The binder covered a strand of the target, an HTH LytTR-type domain-containing protein, along with parts of the neighboring strands and loops and a stretch near the amino terminus. All structures and binding outcomes described here were predicted by computation, not measured.

Target sequence: MIKINYPQSNEILFLRGDINYTEFHLVDGKKVVSSFTLLRHQEKLGGFIRVSKNHLVNPEYVEEMELFGVYASLKMANGNLLKISRRRINYVKNSISIIK

Starting minibinder, 94 residues: DKLARIINKVKNLVKELIKLAKKPEDKQIAKQMFGIAKVFAQAKKEGKSFLGVEVDQNGNAKIKQADPKLNKDLMIKTLESIFAELQKIKKKLQ

Structure prediction before any mutation:
């Protein structure tokens, strides 16, 4: 049985990835690269918000949601701006309002 | 060997990124990806599959979780996805 020894939720700012790999972006500036998909990790990280095909964010580290016409981004605690896919904007807005 | 070829392609592309990176954040990304590529090469040499690799801000990387059984297809698919992402980064830096 493969043990998964990945970062704890409070260490994670966001995950970035696609079909065959995931990057954990950690609060201390470290990264963990996983051979599993973003979806696989999403299933294990309760409360994280899927903001696009490629990004899963920890809402505890979202500082604000920025709007640019019909587009939106999340400003993360480390200064990163993560684009929200257009179809997910309302979902993300509502999800952040409930959690925060 | 297909796994060896994709490892080399990733390493070569990361070397290009190191030359192209000018901003501190881009240099950090390039260092981190180089460290990850070296861990993939070591895992192949040891006949293992990696499941997680941790890299610090300076590019020092270590295997966080490995499967003692080599799964070449998993590693190839992972490396192909990493290579594609590195190409996108290269395009942004040019």

In the starting model, the binder's first strand paired with the target through backbone hydrogen bonds, from Leu51, Val53 and Val55 to target Ser35, Val33 and Lys31, respectively. Its second helix rested against target Lys31 and Val33, its second strand met the amino-terminal stretch, and its third helix lay over target Arg16, Asn20 and Tyr21. Each design was built from and compared with the best one so far, called the template, which was initially the starting sequence. All substitutions were in the binder.

Predicted affinity for the target after Leu51 to Val and Gln65 to Arg was reduced. Leu51, on the first strand, had rested against target Ile2 and Phe36, while Gln65, on the second, had hydrogen-bonded to the backbone of target Lys3 and Asn5. Valine has less reach and arginine a different bonding geometry, but the design could not be placed reliably, and neither effect was isolated.

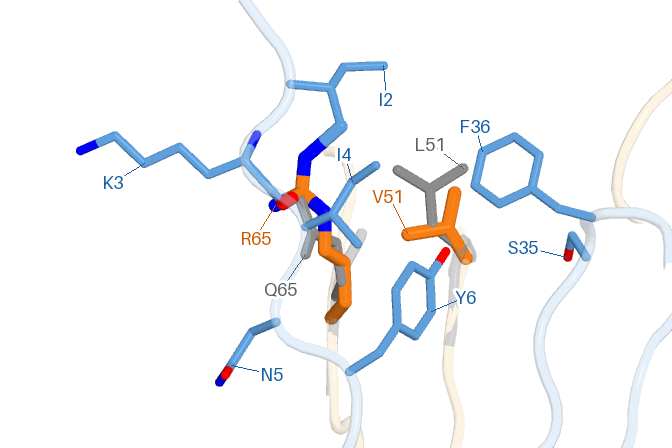
Leu51 to Val and Gln65 to Arg, with old side chains in gray, new ones in orange, and target residues including Ile2, Lys3, Asn5 and Phe36 in blue. Here and below, any dashes link polar atoms that lie close in one sampled model; the text counts only contacts that most of the models share.

Lys88 to Arg, in the third helix, was evaluated for its effect on binding, and the computed call was unfavorable. Lys88 had made no consistent contact with the target, and the arginine design had no dependable bound structure. The contacts did not explain this result.

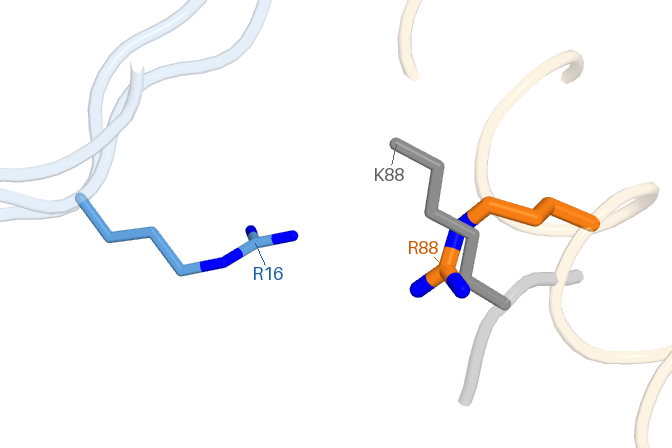
Lys88 to Arg, shown with target Arg16.

Relative to the template, Val55 to Asp was predicted to bind worse. Val55 had both paired with the backbone of target Lys31 and leaned against that residue. The new binding geometry was uncertain, but aspartate is a poor strand former, and any attraction to the lysine probably failed to make up for the loss of valine's fit.

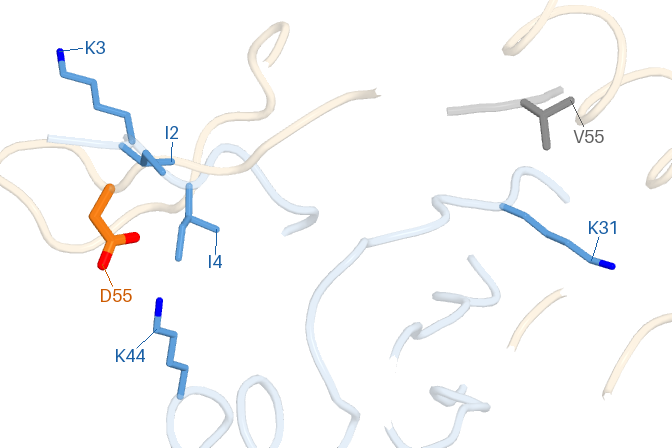
Val55 to Asp, overlaid on the template's pose, with target Ile2, Ile4 and Lys31.

Binding after Gln32 to Gly and Val55 to Tyr was reduced in the prediction. Gln32, in the second helix, had hydrogen-bonded to target Lys31, which Val55 also touched. Glycine removed one side chain from that site and tyrosine may have crowded it, though no reliable complex emerged to show which mattered.

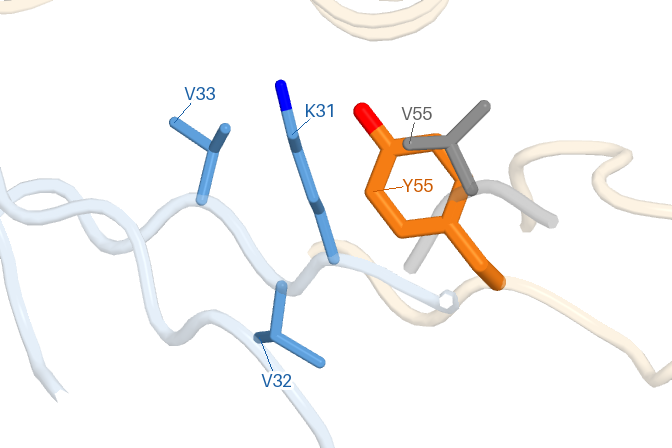
Val55 to Tyr, overlaid on the template's pose, with target Lys31, Val32 and Val33.

With Asp56 to Ile, on the first strand, recognition of the target was expected to deteriorate. Asp56 had lain against target Lys30, whereas the isoleucine design found no well-defined position. An acidic side chain plausibly suited the lysine's surroundings better than a branched hydrocarbon.

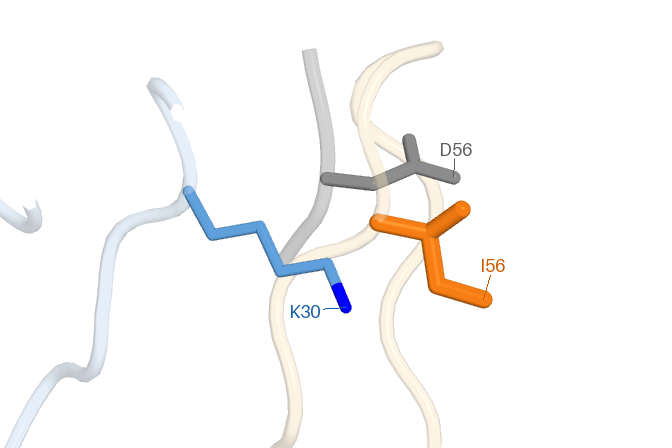
Asp56 to Ile, overlaid on the template's pose, beside target Lys30.

Computed affinity after Glu54 to Asp and Val55 to Glu was reduced. These first-strand neighbors had contacted target Val32 and Lys31, respectively, and their new contacts could not be assigned. The result agreed with the earlier poor showing of an acid at position 55, although shortening Glu54 may also have contributed.

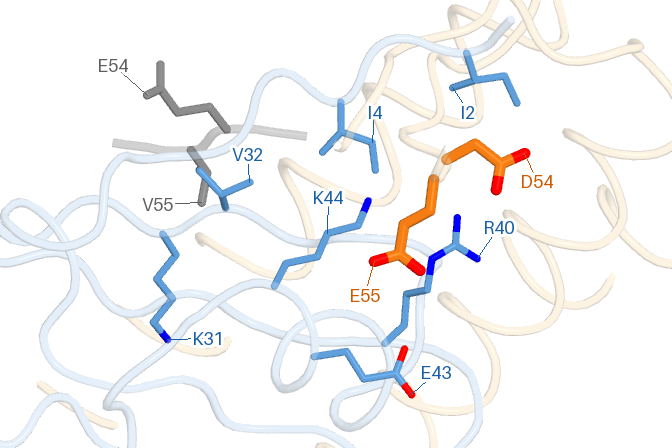
Glu54 to Asp and Val55 to Glu, overlaid on the template's pose, with target residues including Lys31 and Val32.

Val53 to Leu and Glu54 to Met were evaluated together, and the predicted effect on binding was unfavorable. Val53 had paired with the backbone of target Val33, and Glu54 had touched target Val32. A bulkier residue in the middle of the pairing or the loss of the acid could have been responsible, but the complex was too uncertain to tell.

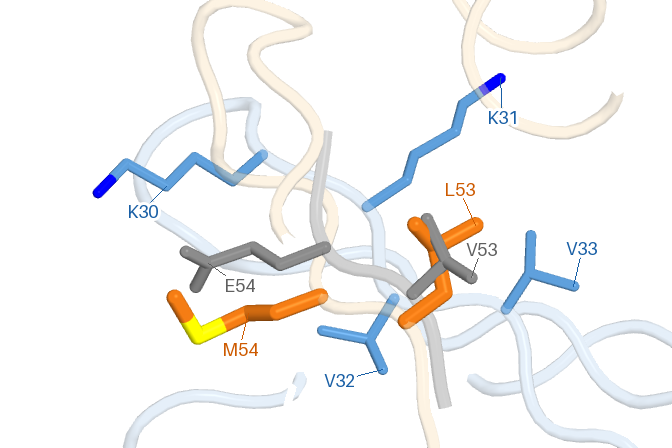
Val53 to Leu and Glu54 to Met, overlaid on the template's pose, along target Lys30 through Val33.

Compared with the template, a design carrying Ile36 to Leu and Gly52 to Pro was predicted to bind worse. Ile36, in the second helix, had covered target Val33, and Gly52, in the first strand, had only grazed target Tyr6, Val33 and Ser34. No clear binding mode remained. Proline restricts the backbone and may have distorted the paired strand, though it was not tested alone.

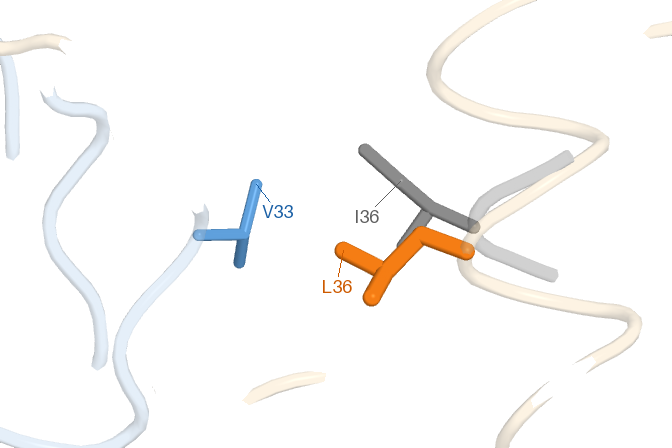
Ile36 to Leu, overlaid on the template's pose, at target Val33.

Modelled binding after Leu51 to Gln was reduced. The design could not be positioned with confidence, but leucine's former neighbors, target Ile2 and Phe36, suggested a reason: a polar amide is a poor partner for aliphatic and aromatic side chains.

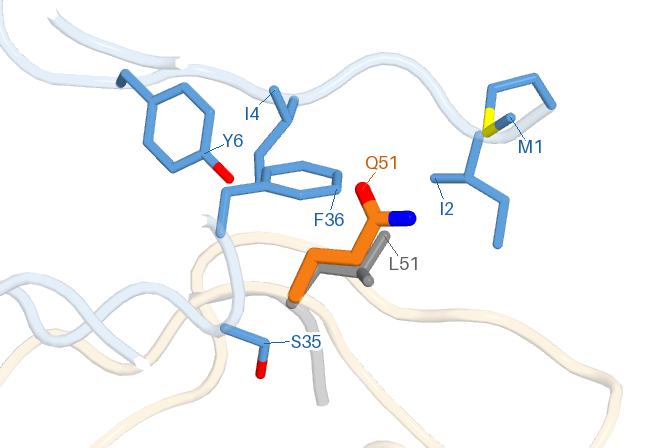
Leu51 to Gln, with target Ile2, Tyr6, Ser35 and Phe36.

With Lys64 to Tyr and Lys77 to Glu, recognition was expected to deteriorate. Lys64, on the second strand, had only brushed target Asn5 and Val32, while Lys77, in the third helix, had rested on target Asn20. Without a trustworthy new complex, the contacts gave no clear explanation. The starting sequence remained the template.

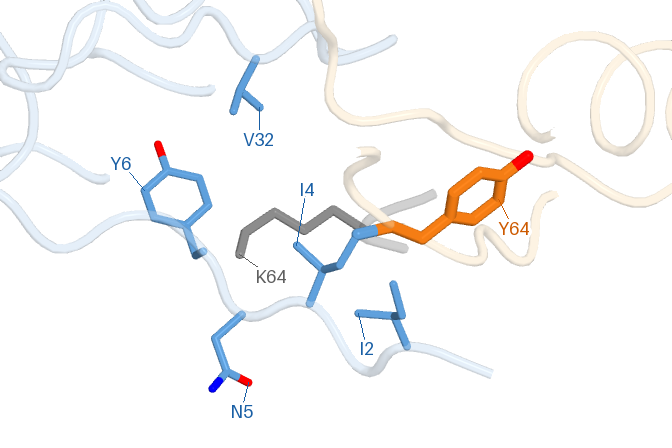
Lys64 to Tyr, with target Ile4, Asn5 and Val32.

Predicted affinity after Gly52 to Met and Glu85 to Arg was greatly improved. Where glycine had offered no side chain, Met52 reached from the first strand to target Ile4, Phe24, Val32 and Ser34. In the third helix, Arg85 touched target Tyr21 but replaced a salt bridge to target Arg16 with a close approach of like charges. Elsewhere, Met33, Val53 and Thr78 gained packing against the target, and Ser81 lost its hydrogen bond to target Asn20. Filling a largely hydrophobic hollow was a plausible source of the gain, but neither substitution was tested alone. Both were carried forward in the new template.

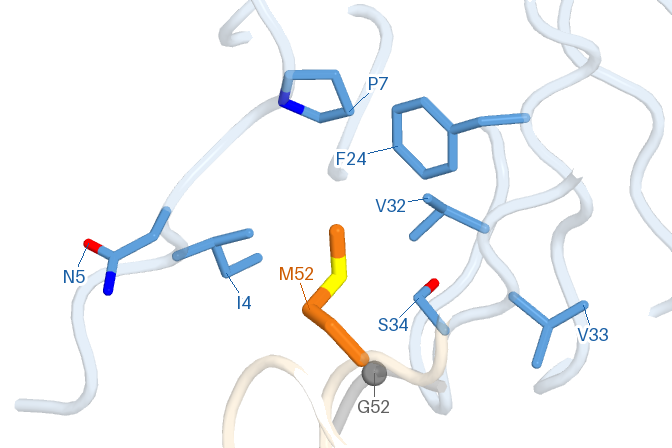
Gly52 to Met, among target Ile4, Phe24, Val32 and Ser34.

Gln65 to Tyr was evaluated on this template, and the computed call on binding was strongly unfavorable. The second-strand glutamine had hydrogen-bonded to the backbone of target Lys3 and Asn5, and the design lacked a reliable placement without it. An amide can donate and accept hydrogen bonds in a compact arrangement that a rigid ring probably could not reproduce.

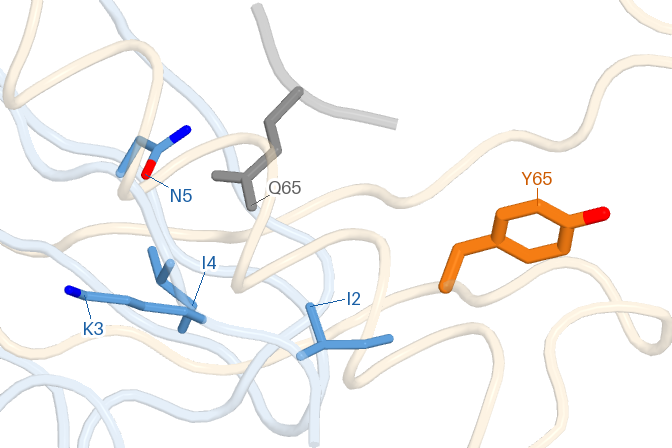
Gln65 to Tyr, overlaid on the template's pose, along target Ile2 through Asn5.

Relative to the template, Ile36 to Val was predicted to bind better. Valine, one carbon smaller, kept the second helix in contact with target Val33. Ser81 regained its hydrogen bond to target Asn20, while Met33, Val53 and Leu74 lost packing against target Tyr21, Val33 and Ser35, respectively. The smaller side chain may have let the helices settle differently, though these mixed changes did not clearly explain the gain. This design became the template.

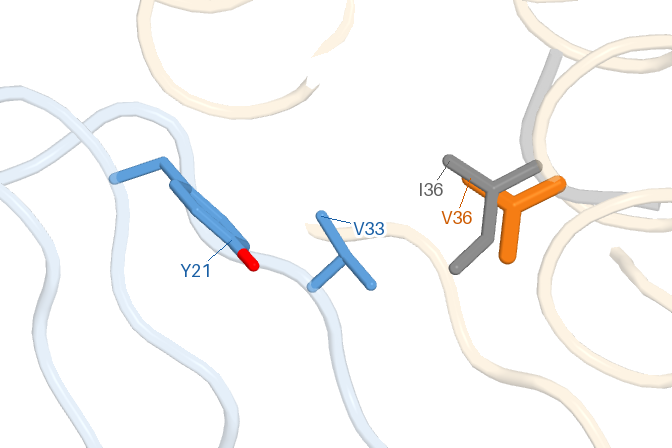
Ile36 to Val, with target Tyr21 and Val33.

Binding after Gln32 to Tyr and Ile82 to Trp was sharply reduced in the prediction. Tyr32 hydrogen-bonded to target Glu23 but gave up glutamine's bonds to target Lys31 and the Gly29 backbone. Trp82, in the third helix, lay against target Tyr21 as isoleucine had. Among other shifts, Val55 lost its packing against target Lys31. The two large rings may have displaced a better-fitting arrangement despite making new contacts.

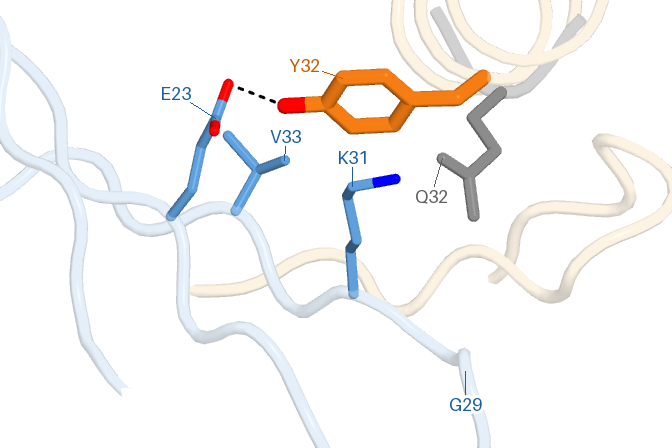
Gln32 to Tyr, with target Glu23, Gly29, Lys31 and Val33.

With Leu51 to Ile, recognition was expected to deteriorate. Isoleucine kept the contacts with target Ile2 and Phe36 and the backbone bond to target Ser35. Farther away, Arg85 left target Asp18 and Tyr21 and formed a salt bridge with target Glu23. The local contacts did not explain the loss, although different branching may have shifted the binder's seating.

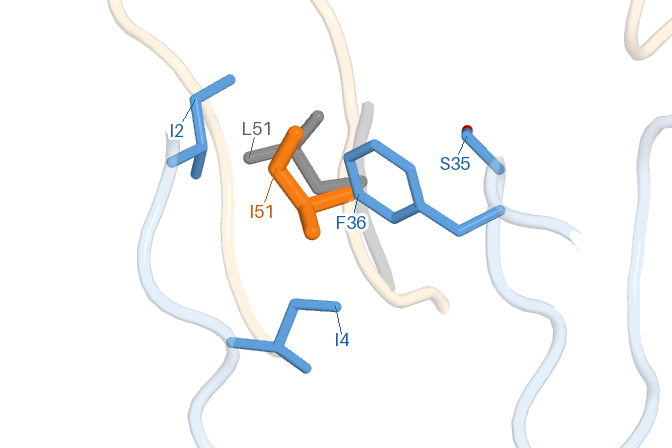
Leu51 to Ile, with target Ile2, Ile4, Ser35 and Phe36.

Computed affinity after Gln57 to Ile was greatly reduced. Gln57, in the loop after the first strand, had lain against target Gly29, and the new design had no dependable bound geometry. Glycine presents mostly backbone, which probably suited a flexible polar neighbor better than a branched hydrophobic one.

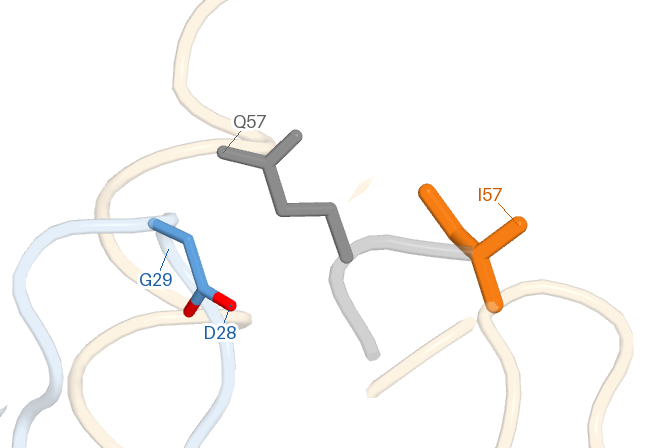
Gln57 to Ile, overlaid on the template's pose, near target Asp28 and Gly29.

Gln32 to Tyr and Leu51 to Tyr were evaluated together, and the predicted effect on binding was unfavorable. Tyr51 retained leucine's partners. Tyr32 again exchanged the hydrogen bonds to target Gly29 and Lys31 for one to target Glu23, and Val55 again lost its packing against Lys31. The repetition suggested a cost at position 32, without separating it from any cost at position 51.

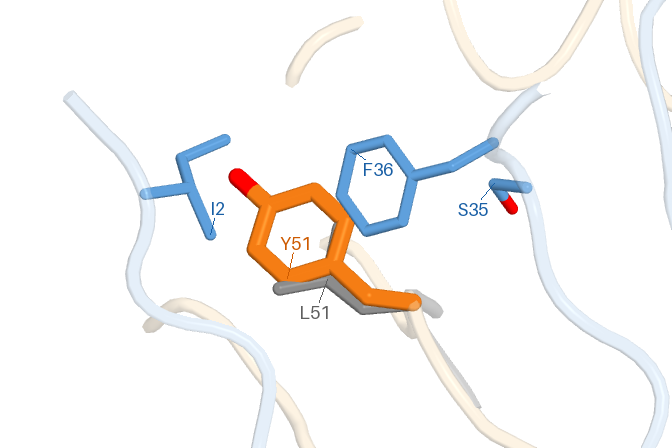
Leu51 to Tyr, with target Ile2, Ser35 and Phe36.

Relative to the template, Val55 to Ile was predicted to bind far worse. Valine had fitted against target Lys31, and one added carbon left the complex poorly defined. Because isoleucine is also hydrophobic and favors strands, the result pointed to a tight limit on shape here.

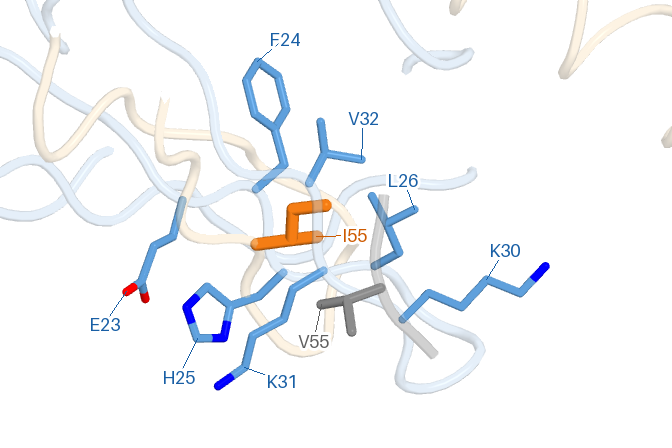
Val55 to Ile, overlaid on the template's pose, with target residues including Lys30, Lys31 and Val32.

With Gln57 to Asn and Arg85 to Glu, recognition was expected to deteriorate severely. Gln57 had touched target Gly29, and Arg85 had spread across target Arg16, Asp18 and Tyr21; the new contacts could not be established. Asparagine may have been too short, or glutamate may have been repelled by Asp18. Since both changed together, the reversal did not isolate the value of Arg85.

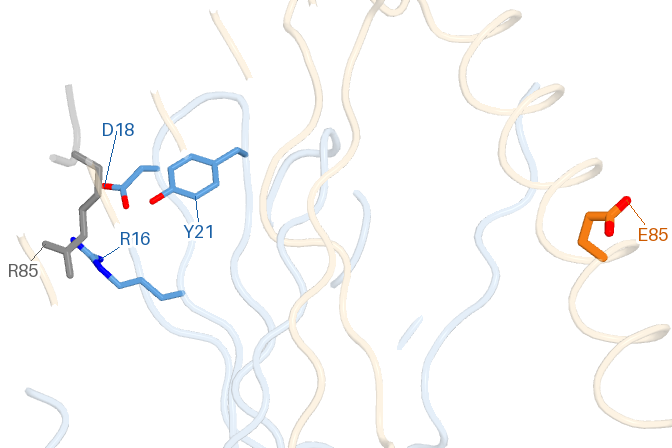
Arg85 to Glu, overlaid on the template's pose, with target Arg16, Asp18 and Tyr21.

The best design overall carried Ile36 to Val, Gly52 to Met and Glu85 to Arg. It was predicted to bind far better than the starting sequence, and its interface was modelled with confidence.

Its sequence: DKLARIINKVKNLVKELIKLAKKPEDKQIAKQMFGVAKVFAQAKKEGKSFLMVEVDQNGNAKIKQADPKLNKDLMIKTLESIFARLQKIKKKLQ

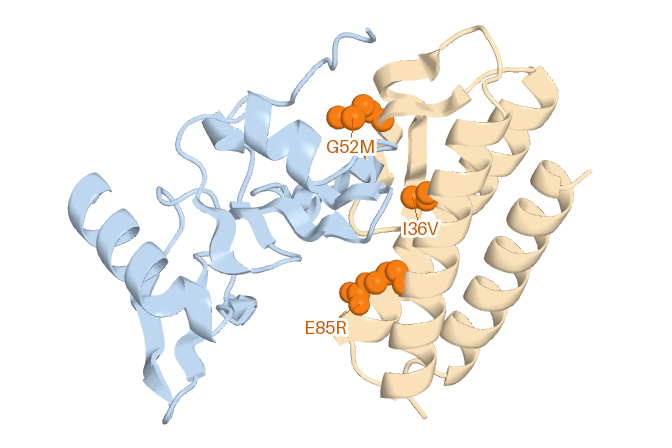
The whole final complex, with the target in pale blue, the binder in pale orange, and side chains that differ from the start as orange spheres.

The predictions favored a binder strand paired with the backbone of target Lys31, Val33 and Ser35, bearing closely fitted hydrophobic side chains. These were leucine at 51 against target Ile2 and Phe36, methionine at 52 among target Ile4, Phe24 and Val32, and valine at 55 against target Lys31. A small valine at 36 covered target Val33.

Around this core, they favored polar residues: Gln32 bonded to target Gly29 and Lys31, acids at 54 and 56 beside target Lys30, Gln57 against target Gly29, and Gln65 bonded to the target's amino-terminal backbone. On the third helix, Ser81 bonded to target Asn20, Ile82 met target Tyr21, and Arg85, favored in company with Met52, lay over target Arg16, Asp18 and Tyr21.

The predictions disfavored every tested replacement of Leu51, Val55, Gln57 and Gln65, even chemically similar ones, as well as isoleucine at 56 and arginine at 88. On the weaker evidence of paired substitutions, they also argued against proline in the pairing strand and large aromatic rings at 32 and 82.